# Shaping a nanobody against RsmD

The target is the 16S rRNA (guanine(966)-N(2))-methyltransferase RsmD from Atribacterota.

Target sequence: MGYLYLVGGKDKGRKIVTPPGKKVRPMPGVMRKAIFEILQEEIPESVVFDIFAGSGSLGFEALSRGASQVYFLEKDSYLCSLLERNIKTCGFEERARVLRRDFLHSFPFPSRSIKPDIVFVDPPFSMDSKSVLKKLYNFKVILEDALIVFRYPEEQDPFRDCDFFKIEDRRKYGRSILIFGSFKANS

Starting nanobody, numbered sequentially rather than by an antibody scheme: QVQLVESGGGLVQAGGSLRLSCAASERLRVRTIMGWFRQAPGKEREFVAAIKWSSGSTDYADSVKGRFTISRDNNKNTISLQMNSLKPEDTAVYYCAARLGLYLSSSSEPYDHWGQGTQVTVSS

A model of the two together, with the target as the first chain:
């Protein structure tokens, strides 16, 4: 079993159990720290989707920092079981739910009536970033009010020539790009 | 879609005070930024003040710092602009505006919901 530790919020220092081995590639600590420094005023009382949850490090950090609800979307049944275990051991049962969903091949969200405030998008490197962005756009009615935090490898810029998304901030960390933005409002 | 309605405008003598209010038709989201802008005749619309709905963090144009105070009331789903020590130069139509966003900004471009405005006239 591997471990991560929450770096801030009410539950700073809390241990999160992670999968053994190195096949899950969590976001580097410097990027996680930067995200939550940038979002420190937005996370409290927010509804959060962690749509490629993996170990759940982003969603758990949001819970520790006062998110009102986090939905962890993950297709792998073993990772879902670890998410549930960590929810229980951290005492997050009332503010966290795990949804076993394949983002690309199903309706991935809890319902059409639940709209997030913040969406974390950290897909595996093997997944095409443009395809992920296009799939998100298909749900723009659900996501229209969300701040989207999108990580992609620098060689796969899904936002080049994109006319339906408004970028508010862009950060580079090694070969990874973090985008903070939202879908444009319809006129 | 959220609707914004301003109130509280009027005629006031220089040195006086007014309080503007802006009501939103729907409960505002945690990452909403609300702002006040103004436009005098023959001039471009200019930034006055902004507030983050989630935290109450504020920003002000230099021309109004120390005289104007933006505030929010979560229970009433409103923001207000307390305007003290008014000058004839403050005469304008004042607009309430809203956006979803991350950073306070003095630019009007990111705001996509606007009220119809309320006239403030400051006599000398």

All structures here, and all verdicts on whether binding improves, weakens or holds, are computed rather than measured.

## The three CDR loops

Q: Nanobody Ser54 in CDR2 hydrogen-bonds to the backbone of target Glu41. Leu102 in CDR3 rests against target Ile38, Glu42 and Phe180, its backbone bonding to Glu168. What do S54R and L102N do?

A: The mutant greatly underperforms the starting design in silico, with no reliable binding pose. Polar asparagine probably suits the greasy Ile38 and Phe180 poorly, though the arginine may share the blame.

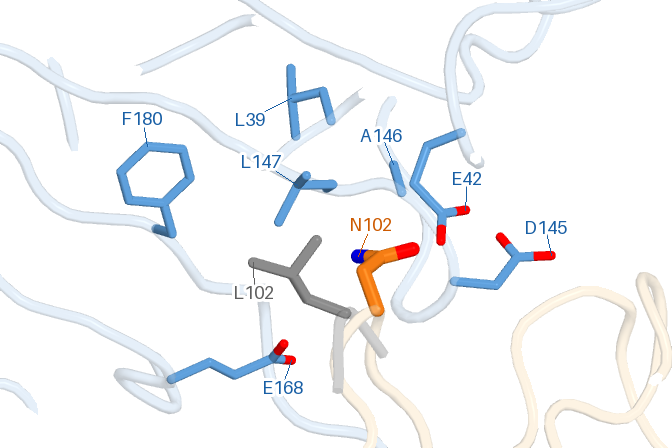
L102N, with the old side chain gray, the new one orange, and target residues including Glu42, Leu147 and Phe180 blue. These views use one predicted model apiece and draw its polar contacts as dashes; only those that persist from model to model count as bonds in the text.

Q: Val30 in CDR1 touches target Ser46 and Asp117, while Ser105 in CDR3 has no lasting contact. How do V30I and S105T fare?

A: This mutant outperforms the start in silico and becomes the working design. Ile30 lies against target Glu45 and Ser46, and Thr105 has no steady partner. Isoleucine's extra carbon may fit this target loop better, but neither replacement is tested alone.

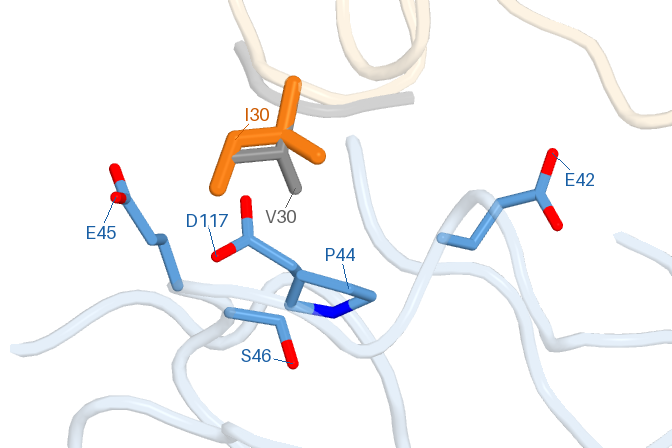
V30I beside target Glu45, Ser46 and Asp117.

Q: Ser54 bonds to the backbone of target Glu41, and Pro110 in CDR3 grazes target Lys166. What about S54H with P110D?

A: In silico, the pair outperforms the working design, and both are carried forward. His54 hydrogen-bonds to the backbone of target Pro44 and touches Glu45, which Ile30 releases. Asp110 only grazes Lys166. Histidine's reach or aspartate's attraction to the lysine could explain the gain.

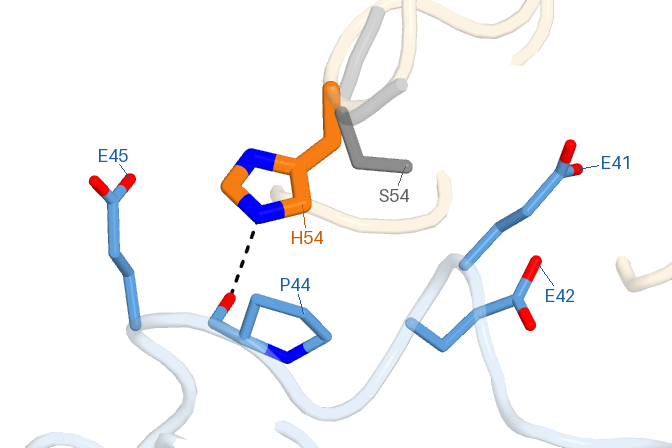
S54H near target Glu41, Pro44 and Glu45.

Q: In CDR2, Ser55 touches target Glu41 and Ser57 hydrogen-bonds to it. What follows from S55H and S57Y?

A: The mutant underperforms by a wide margin in silico. His55 bonds to the backbone of Glu41, but Tyr57 scarcely touches that residue, and Ile30 loses contact with target Glu42. Small serines probably fit around this glutamate better than rings do.

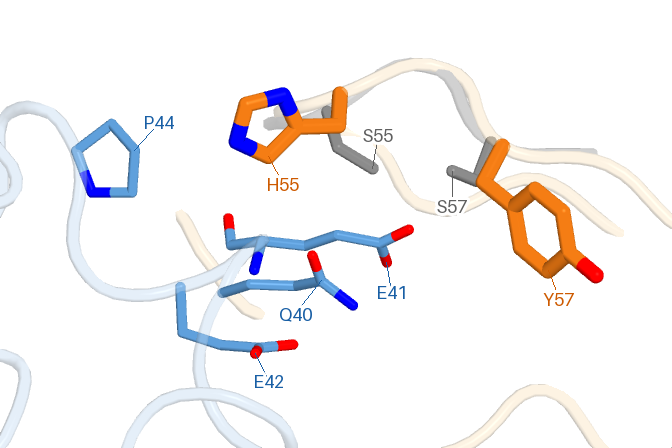
S55H and S57Y around target Gln40, Glu41 and Glu42.

## CDR3 and CDR1 along the target's acidic surface

Q: Tyr103 leans on target Asp169 and hydrogen-bonds to it, while Gly101 and Asp110 brush target Glu168 and Lys166, respectively. How do G101L, Y103F and D110S compare?

A: They underperform heavily in silico, leaving no trustworthy pose. Losing tyrosine's hydroxyl may matter, as may putting a side chain where the loop has a flexible glycine.

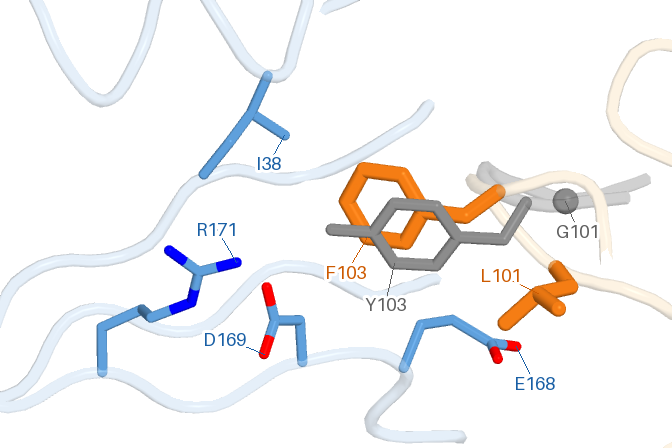
Y103F and G101L near target Ile38, Glu168 and Asp169.

Q: Arg31 bonds to the backbone of target Asp145 and Ala146 and touches Leu147. Ser57 and Tyr103 bond to target Glu41 and Asp169. What happens with R31E, S57G and Y103R?

A: The result underperforms sharply in silico and cannot be placed reliably on the target. Three hydrogen-bonding side chains change at once, and Glu31 may be repelled by nearby target aspartates.

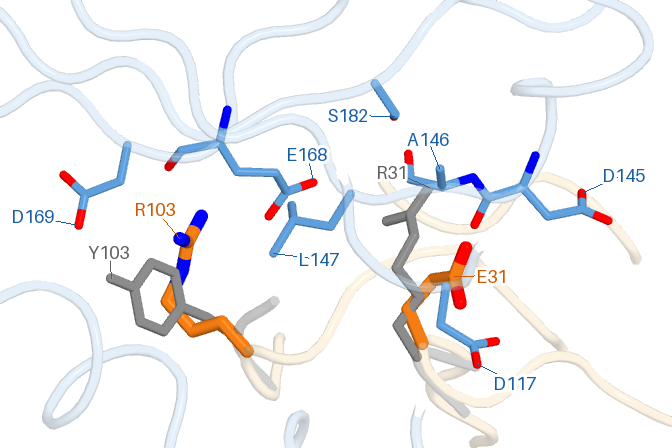
Y103R and R31E, overlaid on the earlier pose, near target Asp145, Leu147 and Asp169.

Q: Arg29 forms a salt bridge with target Asp145, Ile30 touches target Glu42, Ser46 and Asp117, and Tyr103 bonds to target Asp169. What do R29Y, I30V and Y103W bring?

A: Together they underperform in silico. Tyr29 touches Asp145 without a salt bridge, Val30 loses Ser46, and Trp103 meets target Ile38 and Asp169 without a hydrogen bond. These losses plausibly outweigh new contacts such as Arg31's bond to the backbone of target Glu144.

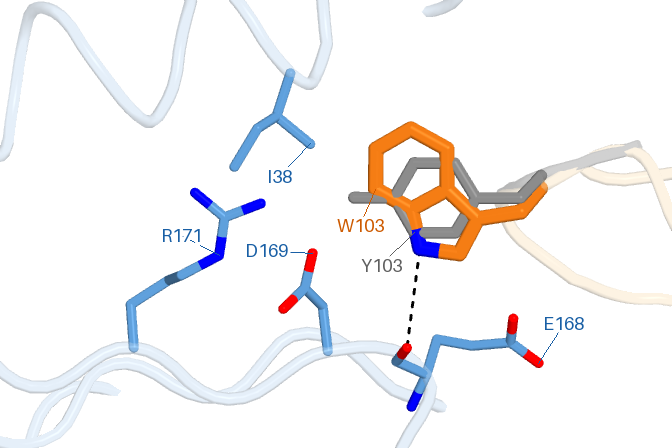
Y103W beside target Ile38 and Asp169.

## CDR2 and CDR1 against the target's loops

Q: His54 bonds to the backbone of target Pro44 and touches Glu45, while Ser107 in CDR3 has no steady partner. How do H54N and S107D perform?

A: The mutant ties with the working design in silico and is not adopted. Asn54 bonds to the backbone of target Glu41, Asp107 finds no lasting contact, and Asp110 gains a salt bridge to target Lys166. Gains and losses appear to balance.

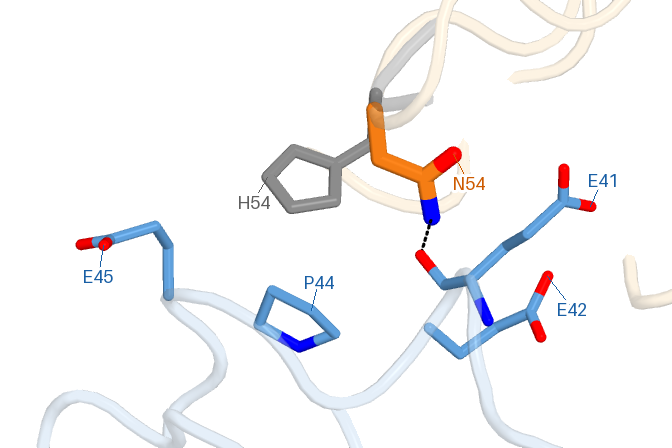
H54N near target Glu41, Pro44 and Glu45.

Q: Arg29 pairs with target Asp145, and Arg31 bonds to the backbone of target Asp145 and Ala146. Arg99 in CDR3 pairs with target Glu168 but sits near the positive Lys166. What comes of R29S, R31P and R99V?

A: The trio outperforms in silico, giving a new working design. Ser29 bonds to the backbone of Asp145, Pro31 nestles against target Asp117 and Leu147, and Val99 grazes Lys166. The backbones of Ile30 and Leu100 gain hydrogen bonds to target Asp117 and Lys166, respectively, and Asp112 meets target Ala185. Smaller residues may let the loops settle closer, and removing Arg99 may relieve repulsion, but these effects cannot be separated.

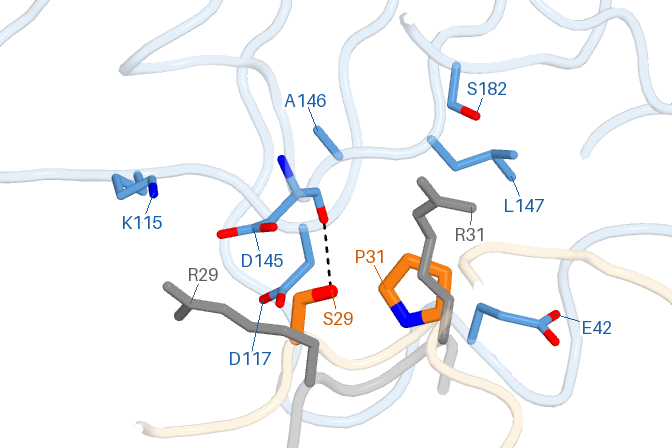
R31P and R29S facing target Asp117, Asp145 and Leu147.

Q: Ser55 now hydrogen-bonds to target Glu41, and Gly101 skims target Glu168. What is the effect of S55T and G101E?

A: In silico the mutant underperforms severely, and no dependable pose emerges. Glu101 would bring bulk and negative charge beside Glu168, a likely cause, although threonine's added methyl could also interfere.

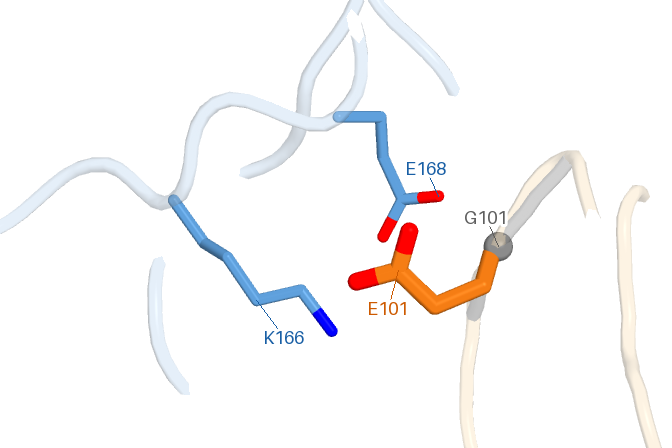
G101E, overlaid on the earlier pose, near target Lys166 and Glu168.

Q: Ser29 and His54 bond to the backbone of target Asp145 and Pro44, respectively, and Pro31 touches target Asp117 and Leu147. How do S29R, P31R and H54N fare?

A: They underperform the working design in silico. Arg29 forms salt bridges with Asp117 and Asp145, and Arg31 and Asn54 bond to the target backbone, yet the backbone bonds from Ile30 and Leu100 disappear. Since H54N was part of an earlier tie, the arginines are the likelier cause, perhaps by preventing a close fit.

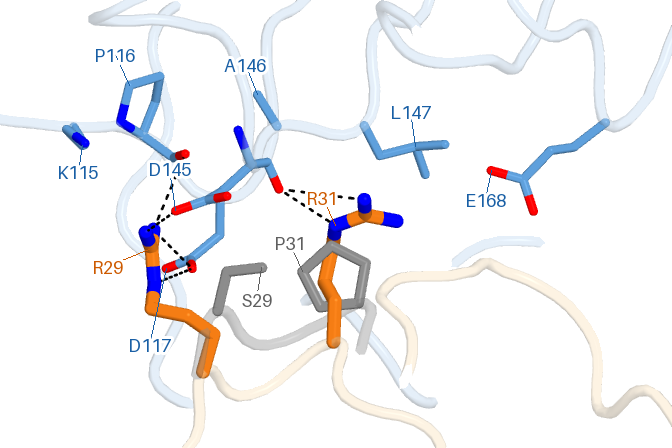
P31R and S29R near target Pro116, Asp117 and Asp145.

## CDR3 and its neighbours over the target's strands

Q: Lys52 in CDR2 forms salt bridges with target Glu41 and Glu42. Leu100 touches target Asp145 and bonds through its backbone to Lys166. What do K52N and L100F do?

A: This pair greatly underperforms in silico, with no credible pose. Neutral asparagine cannot replace the salt bridges, and the phenyl ring may crowd the interface.

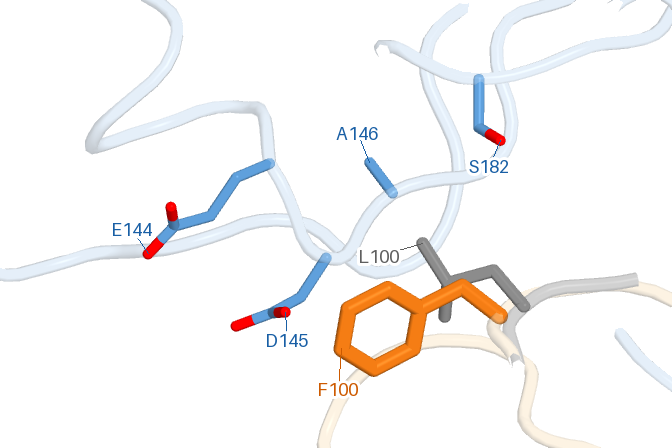
L100F, overlaid on the earlier pose, near target Glu144 and Asp145.

Q: Pro31 rests on target Asp117 and Leu147, and Tyr103 bonds to target Asp169. What about P31I with Y103F?

A: The mutant underperforms in silico. Ile31 keeps only Leu147, and Phe103 just brushes target Ile38 and Asp169. Ile30 loses its backbone bond, and Leu102 loses target Ile38. Proline's rigidity and tyrosine's hydroxyl may each help seat the loops.

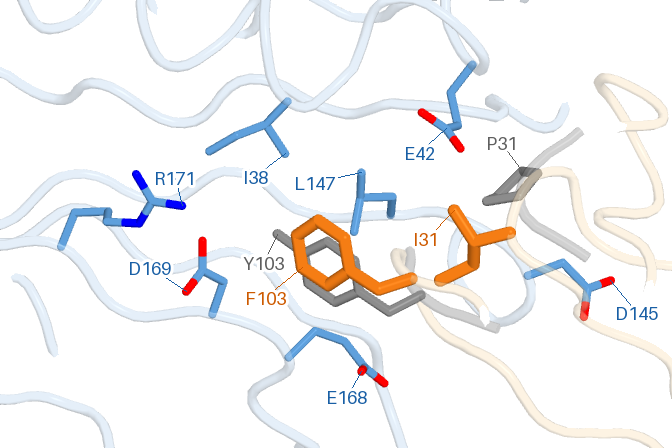
P31I and Y103F with target Ile38, Leu147 and Asp169.

Q: Ser29 and Leu100 both contact target Asp145, and Pro31 touches target Asp117 and Leu147. How do S29K, P31I and L100H compare?

A: In silico, these replacements underperform. Lys29 touches Asp145 without serine's hydrogen bond, Ile31 meets target Leu147 and Glu168, and His100 only skims target Lys166 and Glu168. Ile30 and Leu102 lose their backbone bonds, suggesting that both loops sit less snugly.

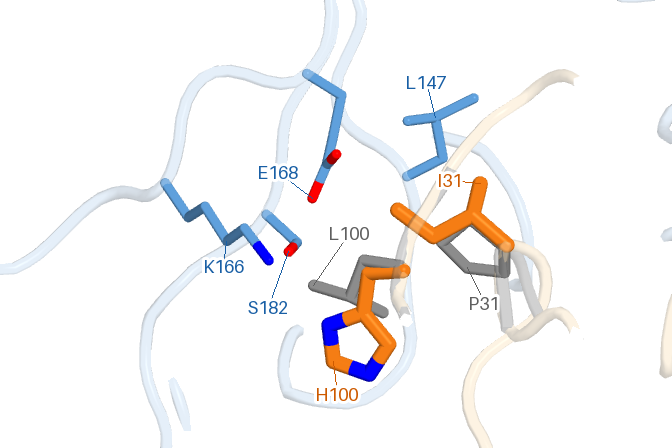
L100H and P31I near target Leu147, Lys166 and Glu168, with the old binder overlaid on the new pose.

Q: Tyr103 bonds to target Asp169, and Asp112 touches target Ala185. What follows from Y103N and D112A?

A: The mutant underperforms by a large margin in silico, and its placement is uncertain. Asparagine may be too short to stand in for tyrosine, and alanine may give up the Ala185 contact.

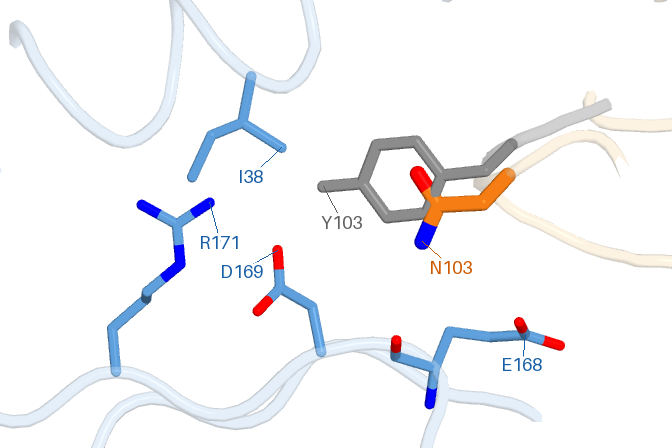
Y103N near target Ile38 and Asp169.

Q: Gly101 grazes target Glu168, while Leu102 sits among target Ile38, Glu42, Leu147 and Phe180. What happens with G101Y and L102Y?

A: The two tyrosines underperform drastically in silico, yielding no reliable pose. The rings probably demand more room than this stretch of CDR3 has.

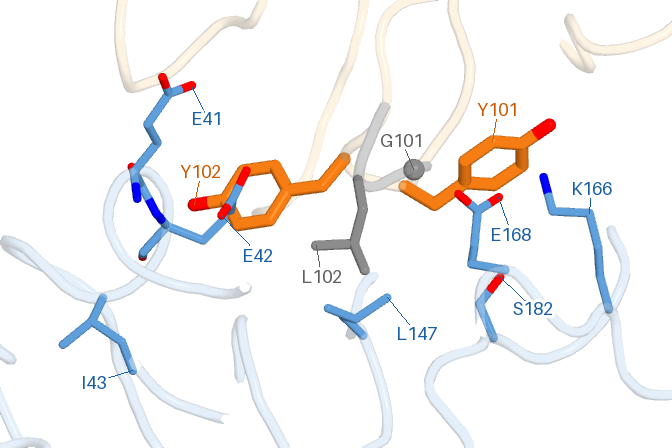
L102Y and G101Y, overlaid on the earlier pose, near target Glu42, Leu147 and Glu168.

## The whole interface

The best design carries R29S, V30I, R31P, S54H, R99V, S105T and P110D. It far outperforms the start in silico, and its interface is predicted with confidence.

Final sequence: QVQLVESGGGLVQAGGSLRLSCAASERLSIPTIMGWFRQAPGKEREFVAAIKWHSGSTDYADSVKGRFTISRDNNKNTISLQMNSLKPEDTAVYYCAAVLGLYLTSSSEDYDHWGQGTQVTVSS

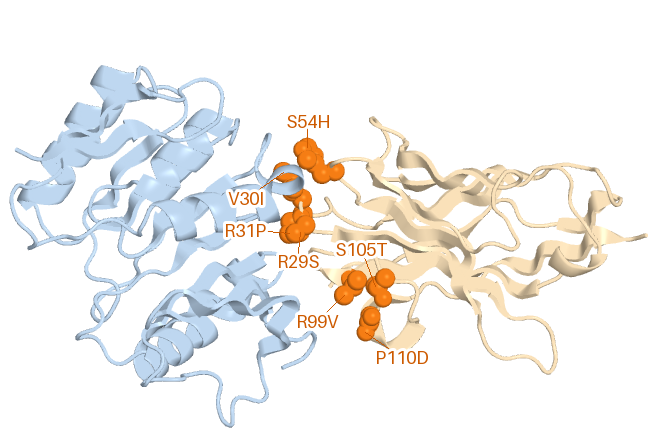
The final complex, with the target pale blue, the nanobody pale orange and the side chains that differ from the start as orange spheres.

Although this target surface is acidic, the predictions favor a compact CDR1 over an arginine-rich one. Ser29 bonds to the backbone of target Asp145, while Ile30 and Pro31 fit against target Asp117.

In CDR2, they favor a positive Lys52 for target Glu41 and Glu42, small hydroxyl side chains at 55 and 57, and a hydrogen-bonding residue such as histidine at 54.

In CDR3, they favor a neutral Val99, Leu100 with its backbone bonded to target Lys166, and glycine at 101. An aliphatic Leu102 covers target Ile38, Leu147 and Phe180, and Tyr103 offers target Asp169 both a ring and a hydroxyl.

The predictions argue against long basic side chains at 29 and 31, rings at 55 and 57, bulk at 101, and replacing Lys52, Leu100, Leu102 or Tyr103. Because every mutant combines replacements, each of these preferences is an inference.